Q: A phenylalanine stands just ahead of the proline-rich tail of the target, a CENP-V/GFA domain-containing protein. The binder is an 89-residue minibinder.

The target sequence: MPDPSPVDPVHGSCLCGGVRYAVTAPFRRANLCHCSRCRKHSGAAASAQGRVPREGFELIRGADLLTVWRPDDGGMAKVFCRTCGSSLFGGDWPDGPEVSVRLGALDDDPGLQVQFHSFAGAAAPWEVHADDGLPRFDGPPQPRPR

The starting binder: GEENVYEVLGHLLEIAMSSEEFYDEFIAKGLGKTDEELIKKFIKFLKKKGLYKKYKKLKKKHKDKIKKFEKSFIKSYKYLYENYYKPLQ

In silico complex, binder last:
């Protein structure tokens, strides 16, 4: 599959407005992550995440407001606005081939819905599971073939 | 607080799966392997990344949960292979 073509920008921002970004390529995939790291970082039942190629992501303003939390085990980063706390990005930040964009901070409609659940076995005990027919994985999905 | 053991194992798998080397050895070449062979390859990768001591400690402390993780991992692999990777090959 070729890389996604450029599209009209889909903009996002943190709660205080200090961080602003644009997604300029179609999202490759979107999921709900139920792991405790995502739950604690977002303060939500799951983190809604979309993956875009690095070249389809532009940080417009507020780079100096970003704080990056990194787990000791070399796992995925959690990136947030230090001013307002908004959970914004993750993945192999900042130099990875893809950016994980937290969908909850988008200001425009990205044109897709969530496609699967990751870390479903780590869902909080208070969460009511929707019967949405989507694939549910106990851990991460496999990466697509190159 | 202490992370759920299944979640810790999932993060170890996530780290492994983010590697092209692991993908090539484990996923692309792993078709037709026994459950035991797939788990051995996962452990080999953990040793390469310096994560095996963490896995071994979890296995000693949480034997039944490790067995459940291994079954869930293999089920997820087969589902993902049949629905997402096999059609792309």
């Amino acid at each position: 599959m070729p890389d996604p073509s450029p599209v009209d920008p889909v903009h996002g921002s943190c709660l205080c407005g200090g961080v602003r970004y644009a997604v300029t390529a179609p999202f490759r995939r979107a999921n709900l992550c139920h792991c405790s790291r995502c739950r604690k970082h977002s303060g939500a039942a799951a983190s809604a995440q979309g993956r875009v190629p690095r070249e389809g992501f532009e940080l417009i303003r507020g780079a100096d407001l970003l704080t990056v939390w990194r787990p000791d085990d070399g796992g995925m980063a959690k990136v947030f606005c230090r001013t307002c706390g908004s959970s914004l990005f993750g993945g192999d930040w900042p130099d990875g081939p893809e950016v994980s964009v937290r969908l909850g901070a988008l200001d425009d409609d990205p044109g897709l819905q969530v496609q699967f659940h990751s870390f479903a076995g780590a869902a909080a005990p208070w969460e009511v599971h929707a019967d949405d027919g989507l694939p549910r994985f106990d851990g991460p999905p496999q990466p697509r073939p190159r | 607080g202490e992370e759920n053991v299944y979640e810790v194992l999932g993060h170890l798998l996530e780290i492994a799966m983010s590697s092209e080397e692991f993908y090539d050895e484990f996923i692309a070449k792993g078709l037709g392997k026994t459950d035991e062979e797939l788990i051995k390859k996962f452990i080999k990768f953990l040793k390469k990344k310096g994560l095996y001591k963490k896995y071994k400690k979890l296995k000693k402390k949480h034997k039944d949960k490790i067995k459940k993780f291994e079954k869930s991992f293999i089920k997820s692999y087969k589902y993902l292979y049949e629905n997402y990777y096999k059609p792309l090959q």

What kind of evidence are we discussing?

A: The structures are computed models of the two proteins together, so every binding outcome is a prediction and none is a measurement. Each variant is built on the best design so far, called the reference, and compared with it.

Q: What does His11Asn/Leu80Phe do to the starting binder?

A: It is expected to help greatly. The starting design has no reliable placement on the target. Now Phe80, in the binder's fifth helix, rests against the target's Arg29, Phe116, Pro141 and Gln142, while Asn11, in the first helix, just grazes the target's Arg37 and Phe119. An aromatic ring is a plausible partner for phenylalanine and proline, but the substitutions arrive together, so neither can take the credit. This variant becomes the reference.

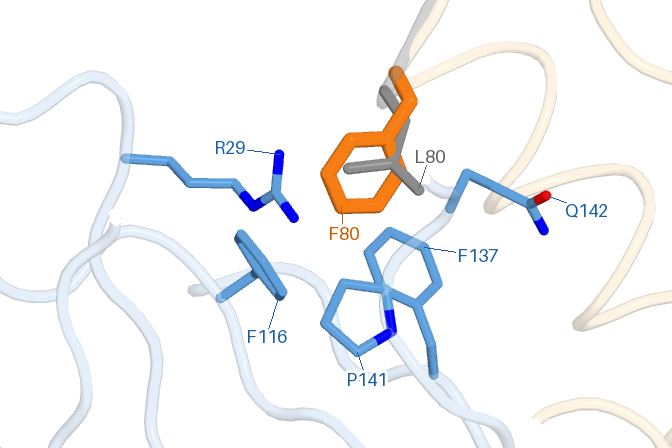
Leu80Phe near the target's Arg29, Phe116, Pro141 and Gln142, with the old binder laid onto the new pose, the old side chain gray, the new one orange and target residues blue. Throughout, dashed lines are the polar contacts of just the one model drawn; the discussion ignores those that don't recur across predictions.

Q: What about Asn11Glu?

A: That is expected to hurt badly. Asn11 only brushes the target, yet with glutamate the binder has no dependable pose. Those faint contacts don't explain so large an effect, though the longer side chain may fit poorly. Asn11 stays.

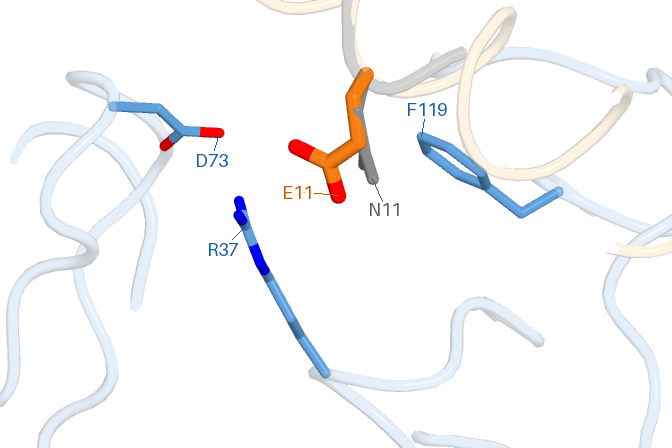
Asn11Glu, laid onto the earlier design's pose, near the target's Arg37, Asp73 and Phe119.

Q: How does Glu7Ser/Glu14Ile fare, both in the first helix?

A: The pair is expected to hurt a great deal, leaving the binder's placement uncertain. In the reference, Glu7 lies against the target's Cys35, Ser36 and Ala122 and hydrogen-bonds to both the backbone and side chain of Ser36. Glu14 lies against the target's Met76 and Pro140. Serine may be too short to replace Glu7, but either substitution could be responsible.

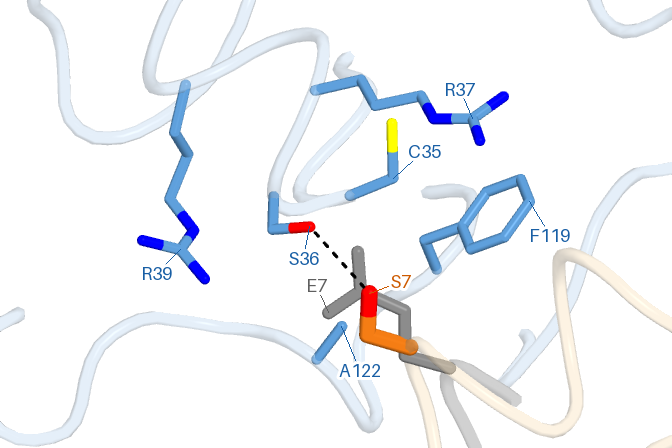
Glu7Ser beside the target's Cys35, Ser36, Arg37 and Ala122.

Q: And Ile15Asp, further along that helix?

A: It is expected to hurt. Ile15 leans on the target's Asp73, whereas Asp15 makes only glancing contact with Met76. The binder's Leu13 and Glu14 also come away from the target's Pro140, and its Met17 from Gln142. An acid is probably an unwelcome neighbour for Asp73, and it offers less nonpolar surface. The reference keeps isoleucine.

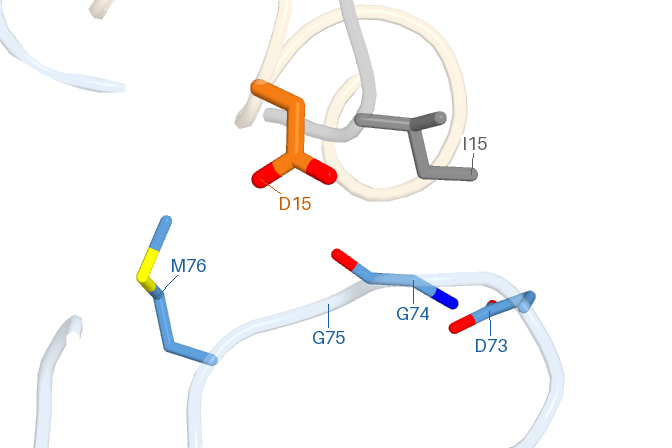
Ile15Asp beside the target's Asp73, Gly74, Gly75 and Met76.

Q: What happens with Glu7Leu/Ser76Trp?

A: This is expected to hurt severely, and no trustworthy pose emerges. Leucine cannot make Glu7's hydrogen bonds to the target's Ser36. In the fifth helix, the binder's small Ser76 sits against the target's Phe137, where tryptophan might be too bulky. The two effects cannot be separated.

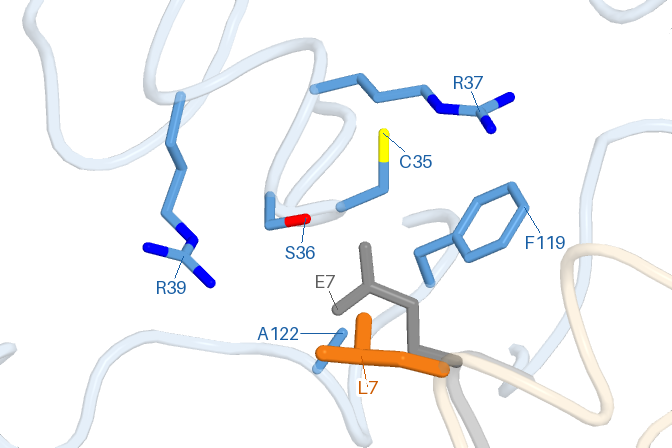
Glu7Leu, laid onto the earlier design's pose, near the target's Cys35, Ser36 and Ala122.

Q: What does Lys68Arg do in the fifth helix?

A: It is expected to help. Lys68 hardly reaches the target's Asp138, but Arg68 forms a salt bridge with it. The charge is unchanged, so the gain probably comes from arginine's reach and its broad guanidinium group, which pairs well with a carboxylate. Arg68 is carried into the new reference.

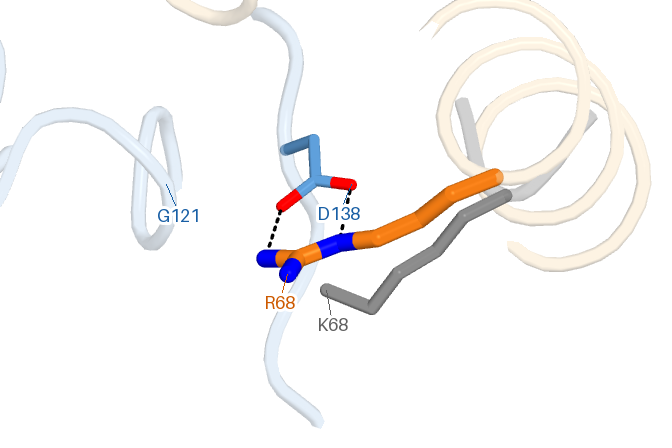
Lys68Arg near the target's Gly121 and Asp138.

Q: And Arg68His at the same position?

A: Histidine is expected to hurt. The salt bridge to the target's Asp138 dwindles to a slight touch, as might follow from a shorter, mostly uncharged side chain. The binder's Phe22 also leaves the target's Pro143, and its Ser76 loses a hydrogen bond to Gln142. Arginine stays.

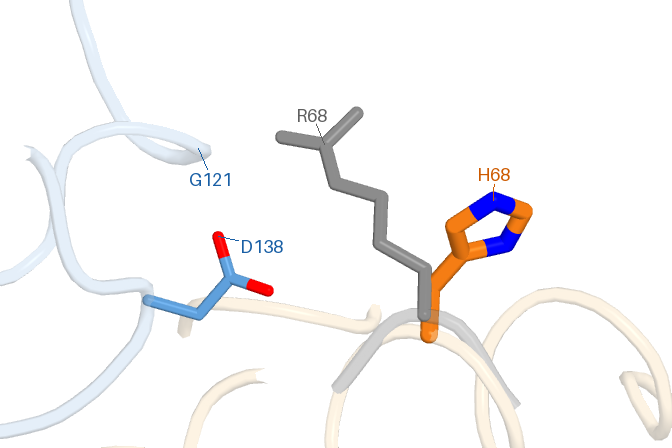
Arg68His near the target's Gly121 and Asp138.

Q: How does Glu7Arg compare?

A: It is expected to hurt heavily. The hydrogen bonds to the target's Ser36 disappear, and Arg7 brings a positive charge close to the target's Arg37. With only one substitution involved, this shows that position 7 matters in itself, probably through both lost bonding and repulsion.

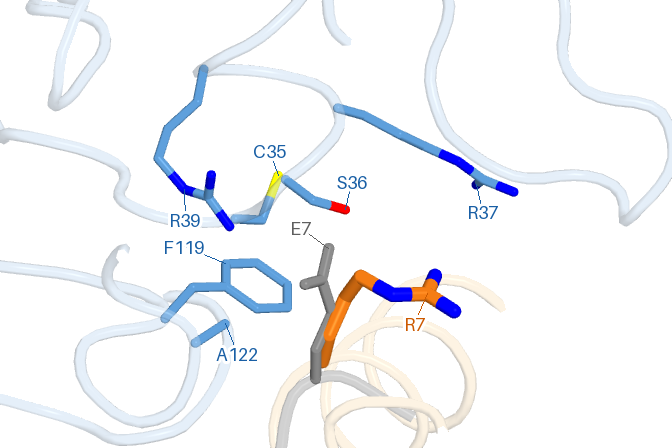
Glu7Arg beside the target's Ser36, Arg37 and Arg39.

Q: What comes of Asn11Asp/Tyr79Phe?

A: The pair is expected to make little difference. Asp11 gains a salt bridge with the target's Arg37, and Phe79, in the fifth helix, keeps tyrosine's contacts with the target's Phe116, Pro135 and Phe137. However, the binder's Glu14 parts from Met76 and its Ile15 from Asp73, which may offset the gain. Since aspartate is tolerated here, glutamate's trouble at position 11 looks more like length than charge. The reference is unchanged.

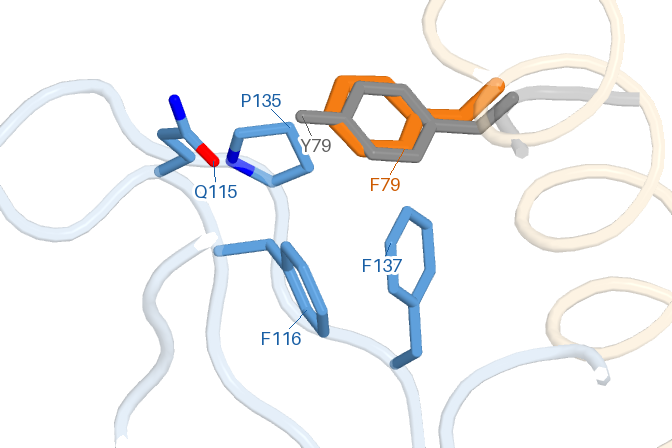
Tyr79Phe beside the target's Phe116, Pro135 and Phe137.

Q: What about Glu20Asp, in the second helix?

A: It is expected to be about neutral. Glu20 both rests on the target's Arg146 and forms a salt bridge with it. The shorter Asp20 gives up the packing but keeps the bridge, so either acid seems to serve. Glu20 remains.

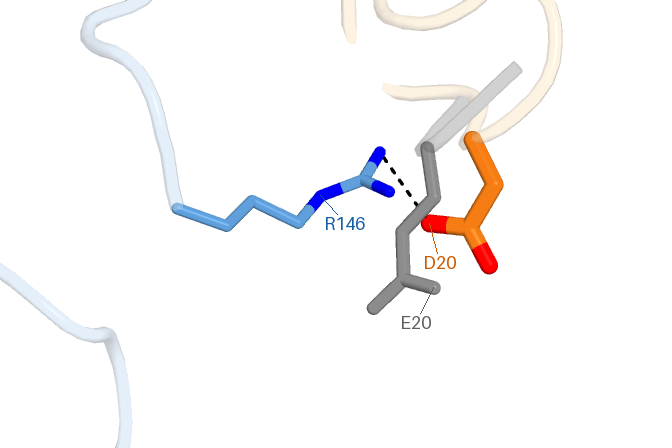
Glu20Asp beside the target's Arg146.

Q: And Glu7Ser/Glu20Tyr?

A: Together they are expected to hurt greatly, and the model cannot settle the binder in place. The variant removes the carboxylate that bonds to the target's Ser36 and the one that pairs with Arg146. Both variants containing Ser7 fare poorly, which casts suspicion on it, but neither tests it alone.

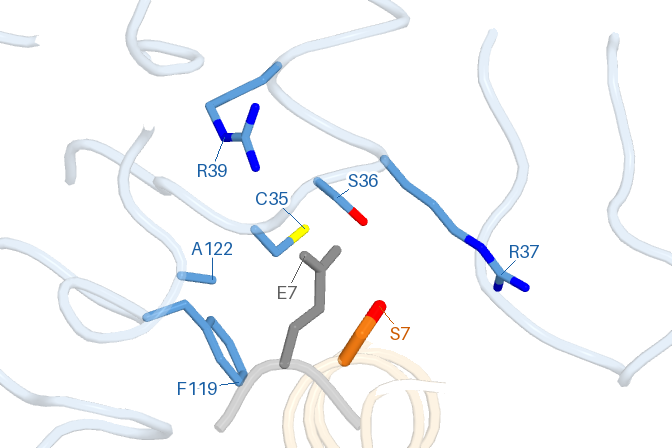
Glu7Ser beside the target's Cys35, Ser36, Arg37 and Ala122.

Q: What does Tyr79Asp do?

A: It is expected to hurt sharply, with no convincing pose left. Tyr79 lies against the target's Phe116, Pro135 and Phe137, a nonpolar patch made of rings. Aspartate probably covers too little of it and puts a charge where nothing compensates for the loss of surrounding water.

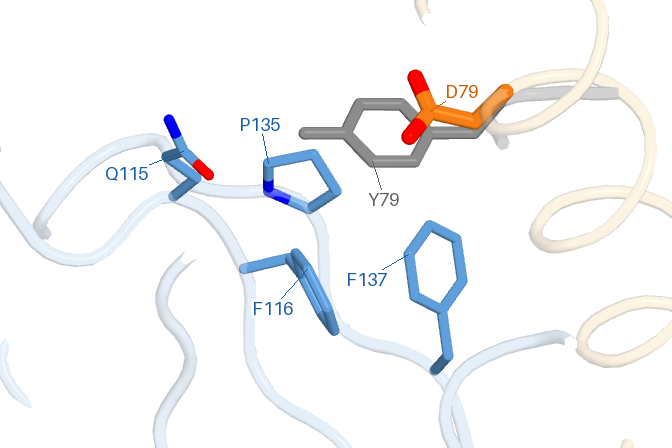
Tyr79Asp, laid onto the earlier design's pose, near the target's Phe116, Pro135 and Phe137.

Q: And Tyr79Trp?

A: Tryptophan is expected neither to help nor to hurt appreciably. It meets the same target residues as tyrosine: Phe116, Pro135 and Phe137. The patch apparently accepts a larger ring system without rewarding it, so Tyr79 stays.

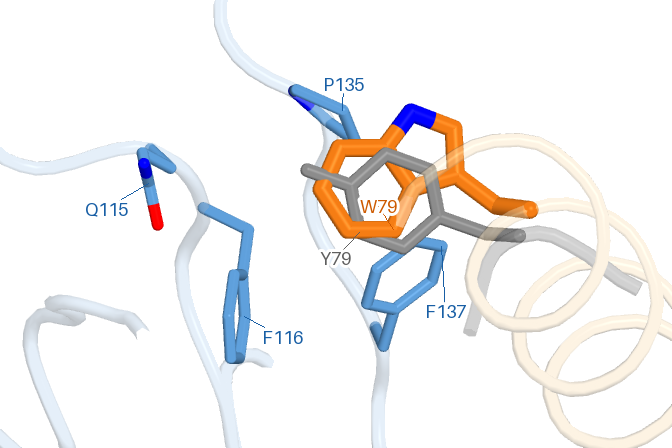
Tyr79Trp beside the target's Phe116, Pro135 and Phe137.

Q: How does Ser76Ile fare?

A: It is expected to hurt. Ile76 keeps the contact with the target's Phe137 and adds packing on Pro141 and Gln142, while the binder's Tyr23 gains a hydrogen bond to the backbone of Arg146. But serine's hydrogen bond to Gln142 is gone. A small polar side chain seems to suit this spot better than extra nonpolar bulk, and serine is retained.

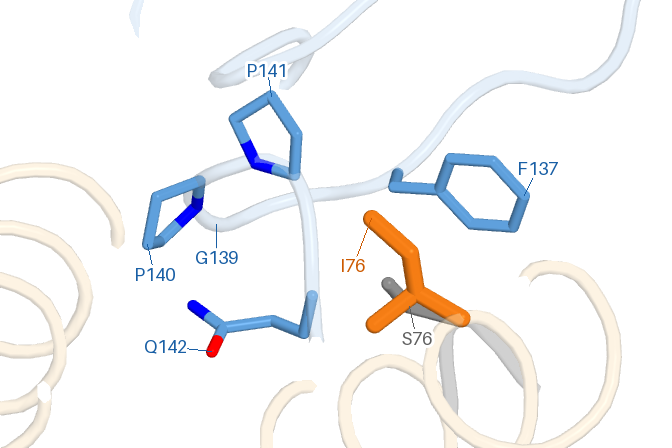
Ser76Ile beside the target's Phe137, Pro141 and Gln142.

Q: What about Gly10Ala/Lys75Leu?

A: This combination is expected to hurt badly, and the pose becomes unreliable. Gly10, in the first helix, skims the target's Phe119, Gly139 and Pro140, so even a methyl group might crowd them. Lys75, in the fifth, lies against the target's Phe137, and branched leucine may fit there less well than a flexible chain. Which matters more is unresolved.

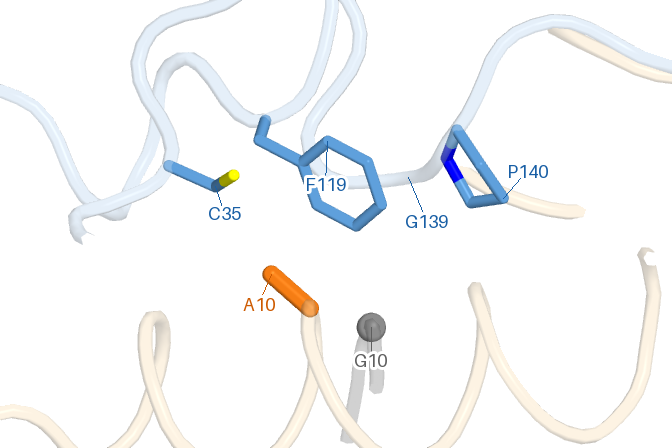
Gly10Ala near the target's Phe119, Gly139 and Pro140.

Q: What happens with Glu7Asp?

A: Little change is expected. Asp7 loses the contact with the target's Cys35 but still touches Ser36 and Ala122, and it bonds to the backbone and side chain of Ser36 as glutamate does. Set beside the serine, leucine and arginine variants, this suggests that the carboxylate matters more than its exact reach. The reference keeps Glu7.

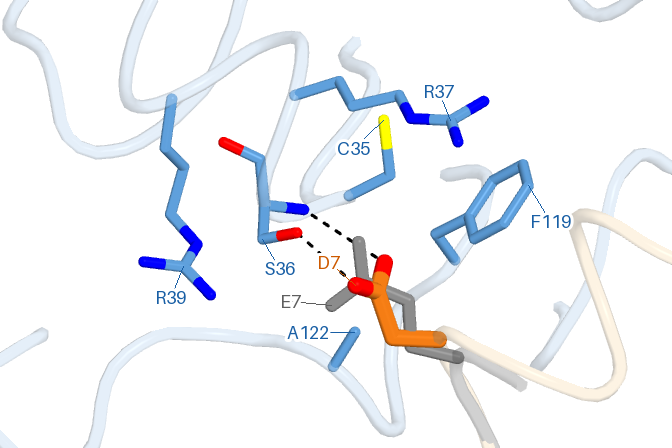
Glu7Asp beside the target's Cys35, Ser36 and Ala122.

Q: And Tyr79Phe on its own?

A: It is expected to leave binding much as it is. The ring still meets the target's Phe116, Pro135 and Phe137, so the hydroxyl appears dispensable. This also suggests that Asn11Asp is roughly neutral in the earlier pair, despite its salt bridge. Tyrosine remains.

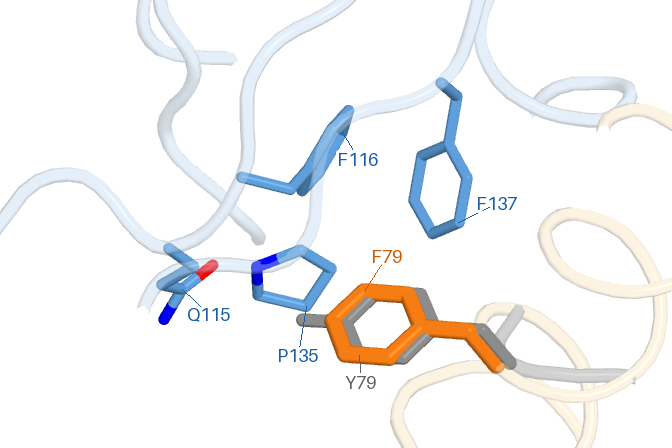
Tyr79Phe beside the target's Phe116, Pro135 and Phe137.

Q: What does Phe80Ser do?

A: It is expected to have hardly any effect. Phe80 rests on the target's Phe116, Phe137, Pro141 and Gln142, and Ser80 keeps only Gln142. The contacts don't explain why that loss costs so little. It is a reason not to credit the first variant's gain to the ring alone, although Phe80 stays in the reference.

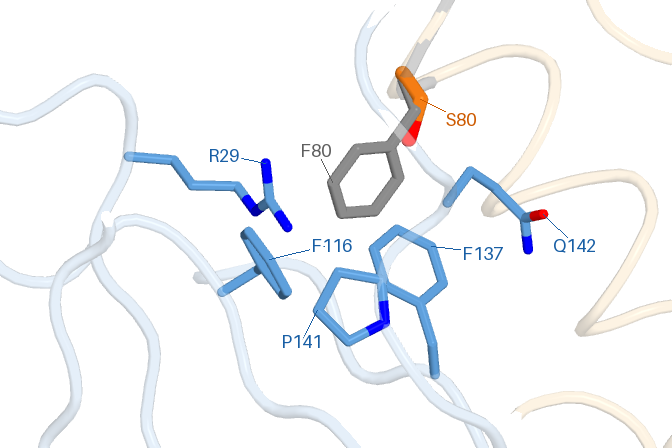
Phe80Ser near the target's Phe116, Phe137, Pro141 and Gln142.

Q: How about Ser18Met, in the first helix?

A: Methionine is expected to help. Ser18 has no consistent contact with the target, whereas Met18 reaches the target's Met76. The binder's Ile15 also settles onto Gly74 and Gly75, although its Leu13 leaves Pro140 and its Phe69 leaves Asp138. A long, flexible, nonpolar side chain probably suits Met76 and may seat the helix more closely against that loop. This variant becomes the reference.

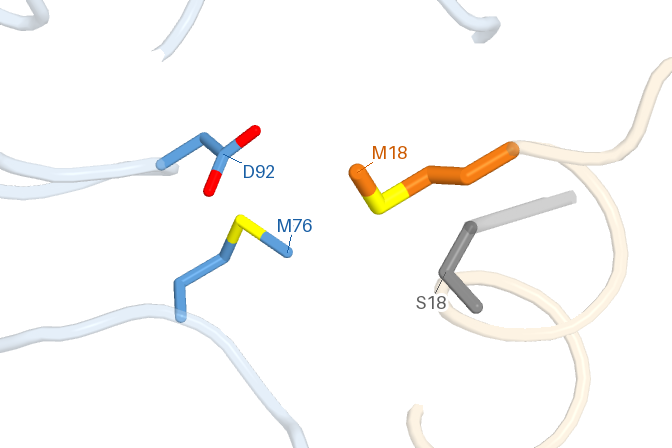
Ser18Met near the target's Met76 and Asp92.

Q: Which design is best overall?

A: The one carrying His11Asn/Ser18Met/Lys68Arg/Leu80Phe. It is predicted to bind far better than the start, and its interface is modelled with confidence.

Its sequence: GEENVYEVLGNLLEIAMMSEEFYDEFIAKGLGKTDEELIKKFIKFLKKKGLYKKYKKLKKKHKDKIKRFEKSFIKSYKYFYENYYKPLQ

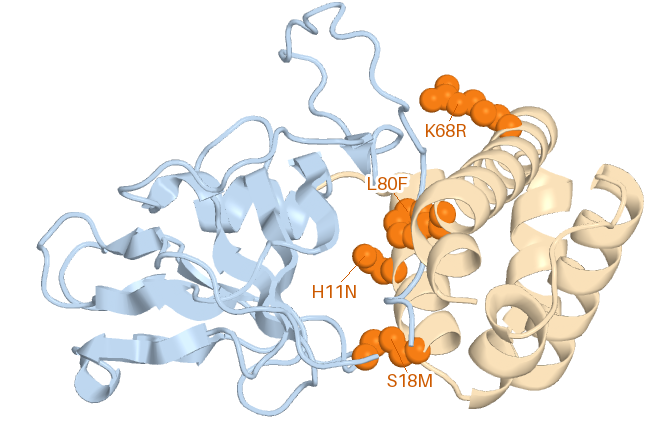
The whole final complex, with the target pale blue, the binder pale orange and the side chains that differ from the start as orange spheres.

Q: So what does this target want from a binder?

A: On the binder's first helix, the predictions favor an acid at position 7 to hydrogen-bond with the target's Ser36, asparagine or aspartate at 11, and nonpolar Ile15 and Met18 against the target's loop from Asp73 to Met76. On the fifth helix, they favor arginine at 68 for the target's Asp138, serine at 76 for Gln142, and an aromatic ring at 79 for Phe116, Pro135 and Phe137. Either acid serves at position 20, opposite the target's Arg146, and position 80 tolerates serine as well as phenylalanine.

The binder's Tyr6, Met17, Phe22, Tyr23, Ser72, Tyr84, Tyr85 and Leu88 also meet the target, largely along its tail, but their importance is untested. Gly10, Glu14 and Lys75 are safest left alone, though each is changed only alongside another residue.

The predictions argue against arginine at position 7, glutamate at 11, aspartate at 15 or 79, histidine at 68, and trading the hydroxyl at 76 for nonpolar bulk.